# Exploring a nanobody interface with a lasso peptide biosynthesis B2 protein

The target is the lasso peptide biosynthesis B2 protein from Halorubrum sp. Atlit-26R.

Target sequence: MNIWTDTERGAPGGREAIREYVDAVGDADPEINAIIERGAWRDTSPPADDVEAIGELAEAVGRTPRRCYRNAREVAGAAGRDDVRYVEGIAVPPTVPVATKHAWVEVDGSVVEVTWEDTPVPGEGTAYYGVPIELDTVLETVNDRGTDGPVITEVDR

Starting nanobody, numbered sequentially rather than by an antibody scheme: QVQLQESGGGLVQAGGSLRLSCAASGNNIDINFMGWYRQAPGKEREFVAGIKEVITVYADSVKGRFTISRDNAKNTVYLQMNSLKPEDTAVYYCAAAEFDDTGLYWGQGTQVTVSS

Modelled complex:
């Protein structure tokens, strides 16, 4: 598994928190299972210009606390750029060192946080493991079922 | 609003034990994370231990000595502190968070003093 093969020298504290989370959940959560099977560690060193641009979009779409799936979807849509992707996965926030299911955007493969307003640039102790999902597929799925939330168990890519 | 009420602090000799409790109450909120932070004089508040669903996490400095547990029926979290050291002296704060939120609700704190 990609999630388990990182060495302790290359594994910041946040990555260990994600491994502990996944190990504790086991196979009880289909969304987590899909993320583990299809995901990868995501780069957390986005260029400052990308952070600024995405931050402006997040403000424009009215990002809302605790609405990470909605926020990520709306920002990716508003960006209208091929290098901006919607991602679902598991992440560790800076103030709560326990992993959680989460969604974010990436610019050219680097994470830009759009929900946790205090940390738009991933910082110490954070980590992101996730699956980029085609935005058209996300939009189609959400529109068809009529509810916000994760789509990972309902889509192939 | 969430209200957090700590209890169980006090004075104890090094090597001793204390058990802290924190009960959460409030209207229509889904507390997903509960945990303990501490602040010693002149230092920043630091994470001690947390519990989220079935997952427990500990700061390295307390791993093996402290145990966190939760009674979901009572919305109460406990911190069993064993083999206490003078450097564990601090005000211990209970904290709670809702799903996918970095904003923490805080208790008022309870003093733990470990004498040598």
């Amino acid at each position: 598994m990609n999630i388990w093969t990182d060495t302790e020298r290359g594994a910041p504290g946040g990555r260990e928190a994600i491994r502990e989370y996944v190990d504790a959940v086991g196979d009880a959560d289909p969304e987590i299972n899909a993320i583990i099977e299809r995901g990868a560690w995501r780069d957390t060193s986005p260029p400052a210009d990308d952070v600024e641009a995405i931050g402006e979009l997040a403000e424009a779409v009215g990002r809302t606390p605790r609405r990470c799936y909605r926020n990520a979807r709306e920002v990716a849509g508003a960006a209208g750029r091929d290098d901006v992707r919607y991602v679902e996965g598991i992440a560790v926030p800076p103030t709560v060192p326990v992993a959680t299911k989460h969604a974010w955007v990436e610019v050219d493969g680097s994470v830009v946080e759009v929900t946790w307003e205090d940390t738009p640039v991933p910082g110490e102790g954070t980590a992101y493991y996730g699956v980029p999902i085609e935005l058209d597929t996300v939009l189609e799925t959400v529109n068809d079922r009529g509810t916000d939330g994760p789509v990972i168990t309902e889509v192939d890519r | 609003q969430v209200q957090l009420q700590e209890s169980g602090g006090g004075l104890v000799q090094a090597g001793g034990s204390l058990r802290l409790s924190c009960a959460a109450s409030g209207n229509n909120i889904d507390i997903n994370f509960m945990g303990w932070y501490r602040q010693a004089p002149g230092k920043e508040r630091e994470f001690v231990a947390g519990i989220k669903e079935v997952i427990t996490v500990y700061a390295d400095s307390v791993k093996g000595r402290f145990t966190i547990s939760r009674d979901n029926a009572k919305n109460t979290v406990y911190l069993q502190m064993n083999s206490l050291k003078p450097e564990d002296t601090a005000v211990y704060y209970c904290a709670a968070a809702e799903f996918d939120d970095t904003g923490l609700y805080w208790g008022q704190g309870t003093q733990v003093t470990v004498s040598s």

Every structure and outcome here is a computational prediction, not a measurement.

## 1. F99Q and D100L

With F99→Q + D100→L in the binder's CDR3, computed binding is about unchanged, and the starting design remains the parent, the best so far. D100 touches target C68 and hydrogen-bonds to target H102 and W116; leucine instead lies against target P93, V96 and T100. Q99 meets target R66 more fully than phenylalanine does. The pose shifts and binder K52 and T102 lose hydrogen bonds, so gains and losses may cancel.

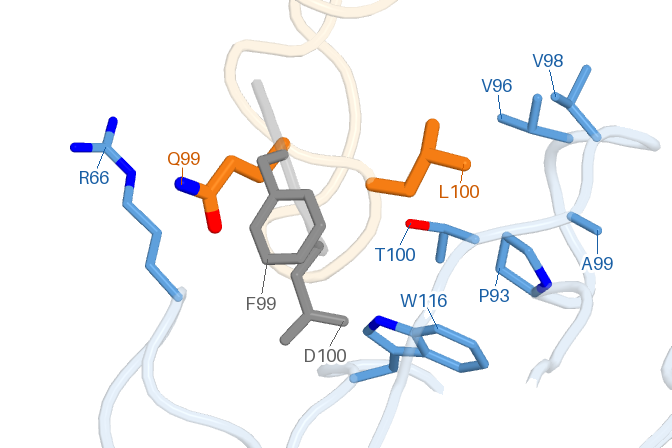
D100→L and F99→Q near target R66, P93, V96, T100 and W116, with old side chains gray, new ones orange and target residues blue. Only one of the repeated predictions is pictured each time, with dashes for its possible hydrogen bonds; a bond that most other predictions lack is treated as absent in the text.

## 2. I55W and L104Y

I55→W + L104→Y is predicted to impair binding. In the parent, I55 in CDR2 rests on the target's helical Y21 and A24, while L104 in CDR3 meets target V96. Larger aromatic rings may crowd these spots, but the candidate has no reliable pose to check.

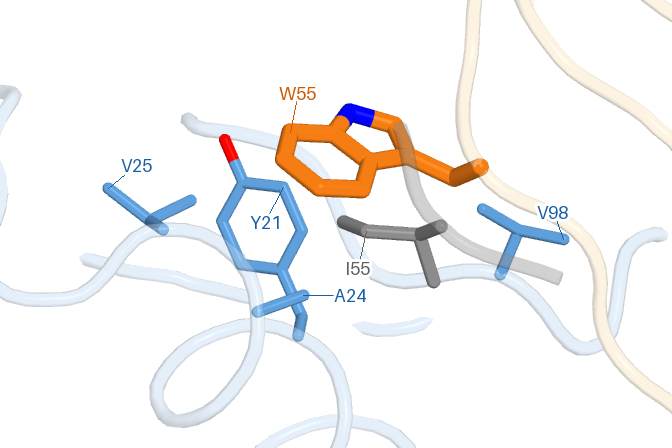
I55→W beside target Y21, A24, V25 and V98.

## 3. I55L, F99I and L104A

Computed binding goes down with I55→L + F99→I + L104→A. Leucine changes the branching against the target helix, isoleucine replaces a ring at the interface's edge, and alanine may be too short to reach target V96. The binder cannot be placed with confidence, leaving the cause open.

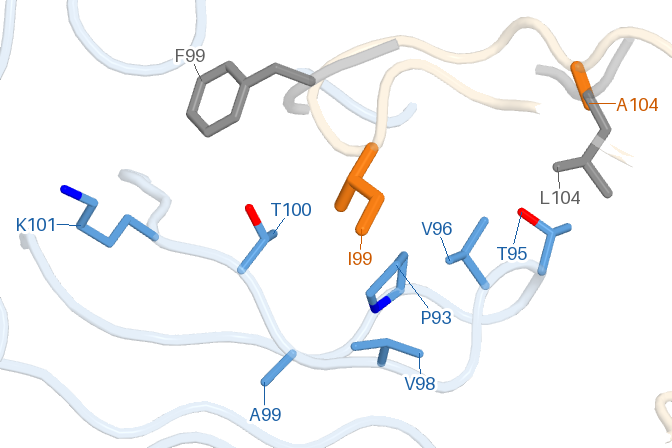
F99→I and L104→A, overlaid on the parent's pose, near target T95, V96, T100 and K101.

## 4. F33K and A97I

The pair F33→K + A97→I is predicted to be severely damaging. The parent's F33, in CDR1, covers target V96 and V98, and A97 in CDR3 just grazes that same V96. A charge against two valines is plausibly costly, as is extra bulk nearby, though no dependable pose emerges.

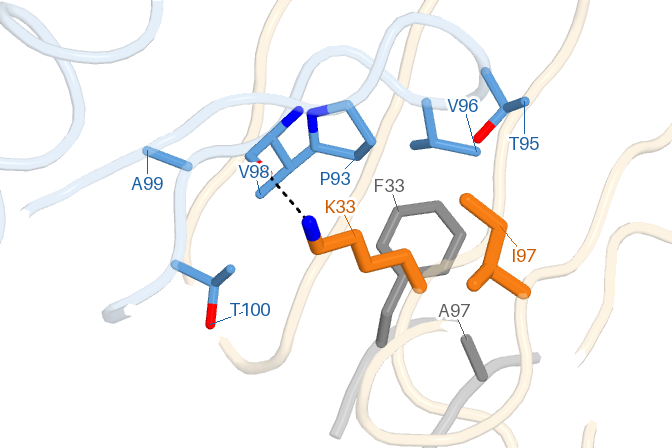
F33→K and A97→I near target P93, T95, V96 and V98.

## 5. F99Y and G103N

With F99→Y + G103→N, the modelled interaction gets stronger, and this candidate becomes the parent. Tyrosine brushes target R66, T100 and K101 just as phenylalanine does, and binder position 103 makes no lasting contact before or after. Binder T102 does gain contact with target P93. CDR3 may settle differently, but the mutated residues' own contacts don't explain the gain.

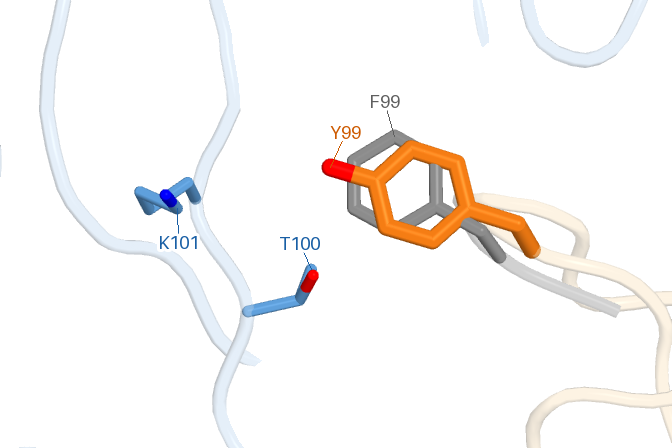
F99→Y next to target T100 and K101.

## 6. V57H and E98D

Computed binding drops sharply with V57→H + E98→D. In the parent, V57 in CDR2 sits against target V98, and E98 in CDR3 forms a salt bridge with target R66. Histidine is bigger and more polar than valine, while aspartate keeps the charge but shortens its reach. Either could hurt, and the pose is too uncertain to say which.

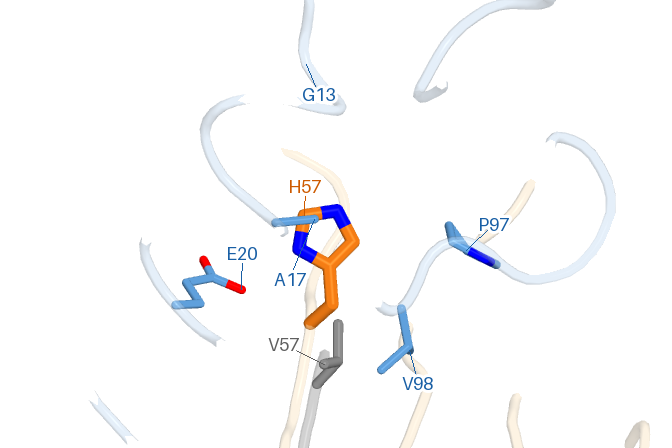
V57→H near target A17, E20, P97 and V98.

## 7. E98R, Y99V and D101E

The candidate carrying E98→R + Y99→V + D101→E is inferior by the score. Binder E98 and D101 both form salt bridges with target R66; their replacements still touch it, but neither bridges to it. R98 also brings a positive charge close to that arginine, while V99 remains peripheral. Lost charge pairing is a likely explanation.

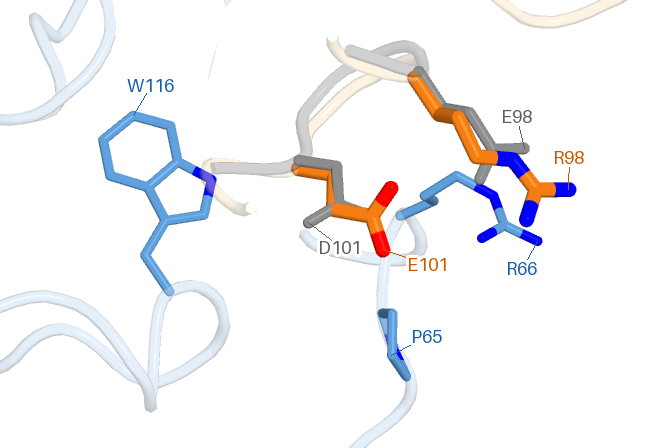
D101→E and E98→R with target P65, R66 and W116.

## 8. N28T and T102P

N28→T + T102→P is predicted to improve binding, and both mutations carry forward. Position 28 in CDR1 has no persistent target contact either way. In CDR3, proline keeps threonine's contacts with target P93 and W116 and its backbone hydrogen bond to target T95, giving up a hydrogen bond to target D118. Its ring may hold the loop in a useful shape, though no candidate tests it alone.

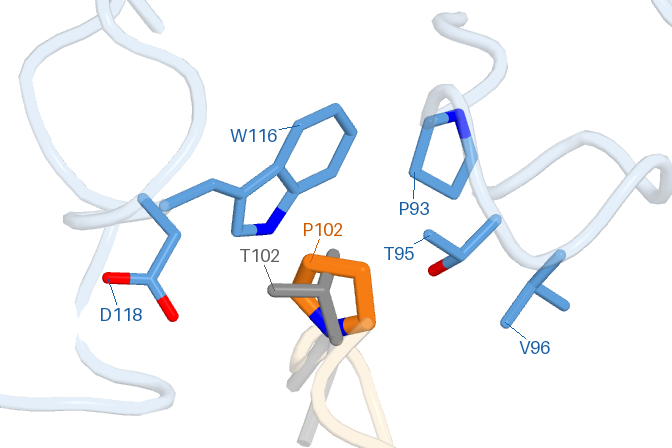
T102→P among target P93, T95, V96, W116 and D118.

## 9. D30S, I31V and N32D

Computed binding goes up with D30→S + I31→V + N32→D, making this the new parent. D30 only skims target R66 beforehand, and afterwards none of these CDR1 residues consistently touches the target. The contacts don't account for the result.

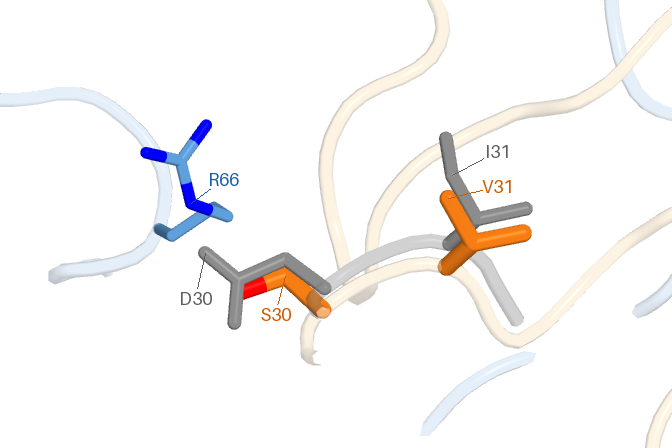
D30→S and I31→V shown with target R66.

## 10. F33I and L104S

The modelled interaction gets much weaker with F33→I + L104→S. Isoleucine still reaches target V96 and V98, but serine loses leucine's now light contact with target T95 and V96. Binder K52 gains contact with target Y21 yet loses its hydrogen bond to target A99, and binder I55 leaves target V98. The smaller side chains may seat the binder less well along this loop.

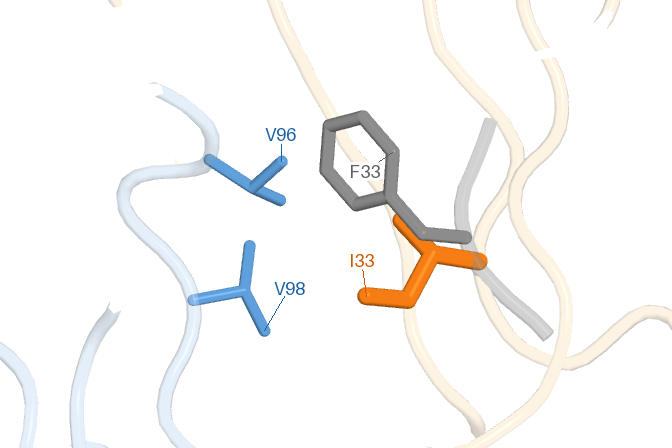
F33→I against target V96 and V98.

## 11. E98Y and L104N

E98→Y + L104→N is predicted to impair binding greatly. Tyrosine stays against target R66 but cannot replace glutamate's salt bridge. Asparagine, like leucine, only grazes target T95 and V96. Although binder D100 gains contacts, binder I55 parts from target V98 and binder P102 from target P93. The missing salt bridge is a plausible contributor.

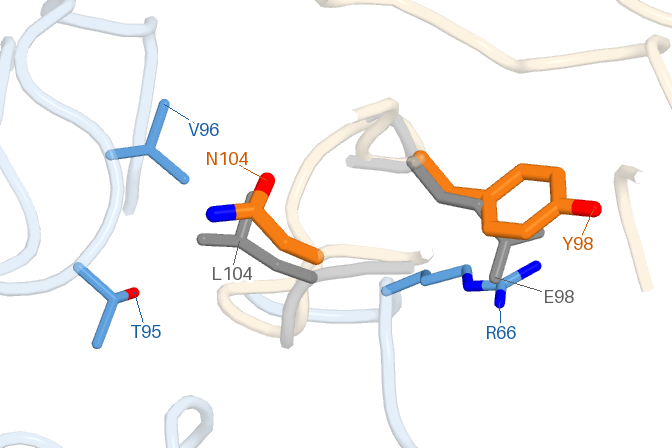
E98→Y and L104→N near target R66, T95 and V96.

## 12. I55N, Y58M and P102G

Combining I55→N + Y58→M + P102→G gives a candidate far inferior by the score. Where isoleucine nestles against target Y21, A24 and V98, polar asparagine makes only glancing contact. Glycine keeps the backbone hydrogen bond to target T95 but loses proline's packing with target P93 and W116. Binder K52 also loses its bond to target A99, while binder position 58 stays off the interface. Reduced nonpolar contact probably matters here.

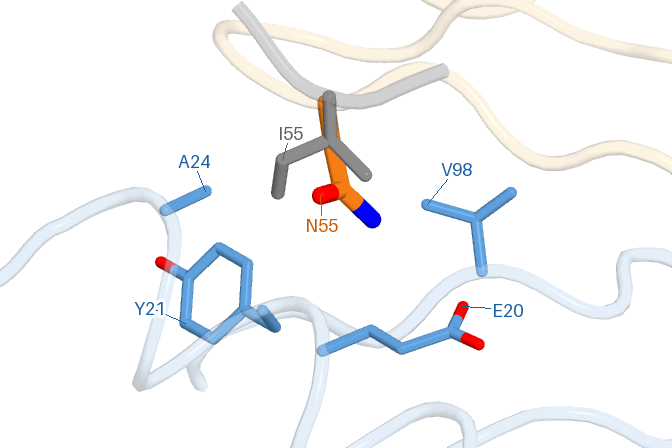
I55→N facing target E20, Y21, A24 and V98.

## 13. I55F, Y99L and P102G

With I55→F + Y99→L + P102→G, computed binding falls steeply. Phenylalanine keeps isoleucine's partners and adds target E20, and leucine picks up target T100 and a backbone hydrogen bond to target W116. Glycine, however, retains only a faint touch on that tryptophan. Binder D100 loses its side-chain hydrogen bonds to target H102 and W116, and binder E98 its packing against target R66. The new contacts apparently cannot repay a disturbed CDR3.

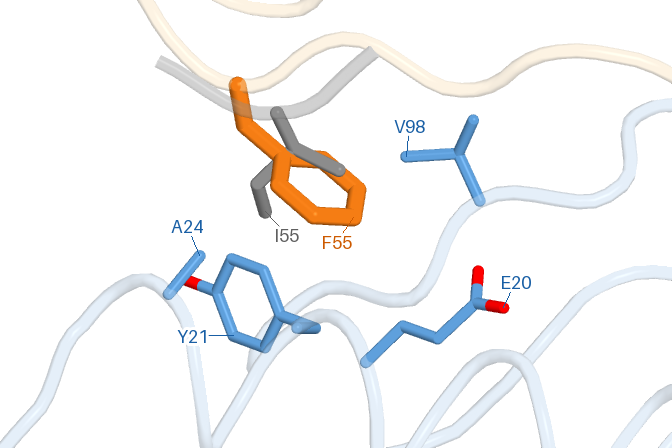
I55→F facing target E20, Y21, A24 and V98.

## 14. K52R, I55V and A59E

The CDR2 mutations K52→R + I55→V + A59→E are predicted to be damaging. Arginine preserves lysine's contacts with target V98 and the target A99 backbone, but not its hydrogen bond to target T100. Valine keeps isoleucine's partners, and binder position 59 stays clear of the target. The lost bond may contribute, despite gains elsewhere that include a salt bridge from binder K63 to target E20.

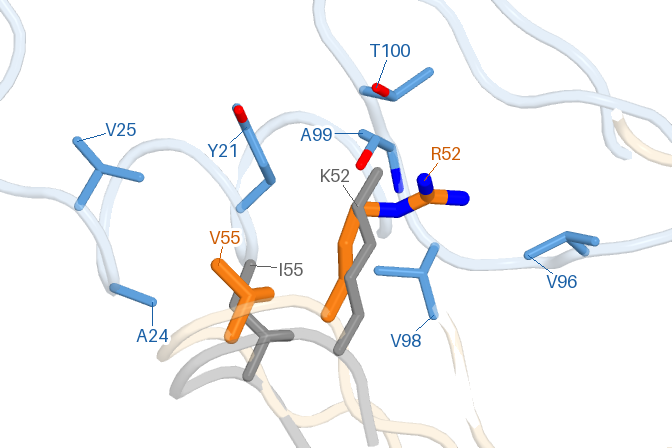
K52→R and I55→V near target Y21, A24, V98, A99 and T100.

## 15. K52R and Y99V

The modelled interaction weakens with K52→R + Y99→V. Arginine adds contact with target Y21 and T100 but again lacks the hydrogen bond to that threonine. Valine, like tyrosine, scarcely meets target R66. Lysine's compact tip may fit better, although Y99→V also appears in candidate 7 and could share the blame.

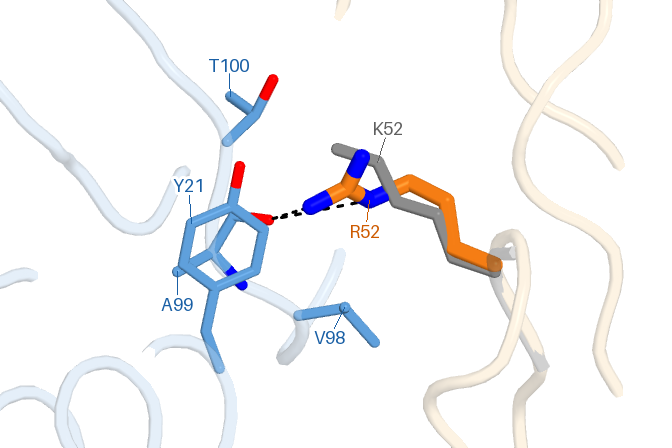
K52→R beside target Y21, V98, A99 and T100.

## What the predictions favor

The best design is candidate 9, with computed binding far above the start and a confidently predicted interface. It carries N28→T + D30→S + I31→V + N32→D + F99→Y + T102→P + G103→N.

Final sequence: QVQLQESGGGLVQAGGSLRLSCAASGNTISVDFMGWYRQAPGKEREFVAGIKEVITVYADSVKGRFTISRDNAKNTVYLQMNSLKPEDTAVYYCAAAEYDDPNLYWGQGTQVTVSS

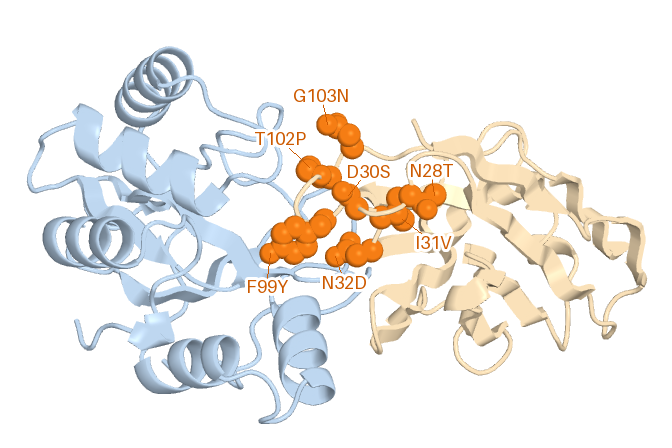
The final complex, with the target pale blue, the binder pale orange and side chains that differ from the start as orange spheres.

Mutations always come in groups here, so preferences at single positions are inferences. The predicted gains leave the main contacts largely intact and mostly alter residues with little or no target contact.

Along the target's T95–A99 loop, the predictions favor nonpolar cover: binder F33 on target V96 and V98, framework F47 on target P97, and binder V57 on target V98. A medium-sized branched residue, binder I55, spans that loop and target Y21 and A24. Hydrogen bonds border the patch, from framework Y37 to the target T95 backbone and from binder K52 to the target's A99 backbone and T100.

In CDR3, they favor acidic E98 and D101 paired with target R66, and proline at 102 against target P93 and W116. Binder D100 hydrogen-bonds to target H102 and W116, although leucine is tolerated there alongside Q99 in a shifted pose.

The predictions argue against shortening, neutralizing or reversing the acid at binder position 98, and against arginine at 52 or glycine at 102. They also disfavor candidates that put polar, charged or markedly resized side chains at binder positions 33, 55, 57 and 104, even when new contacts appear.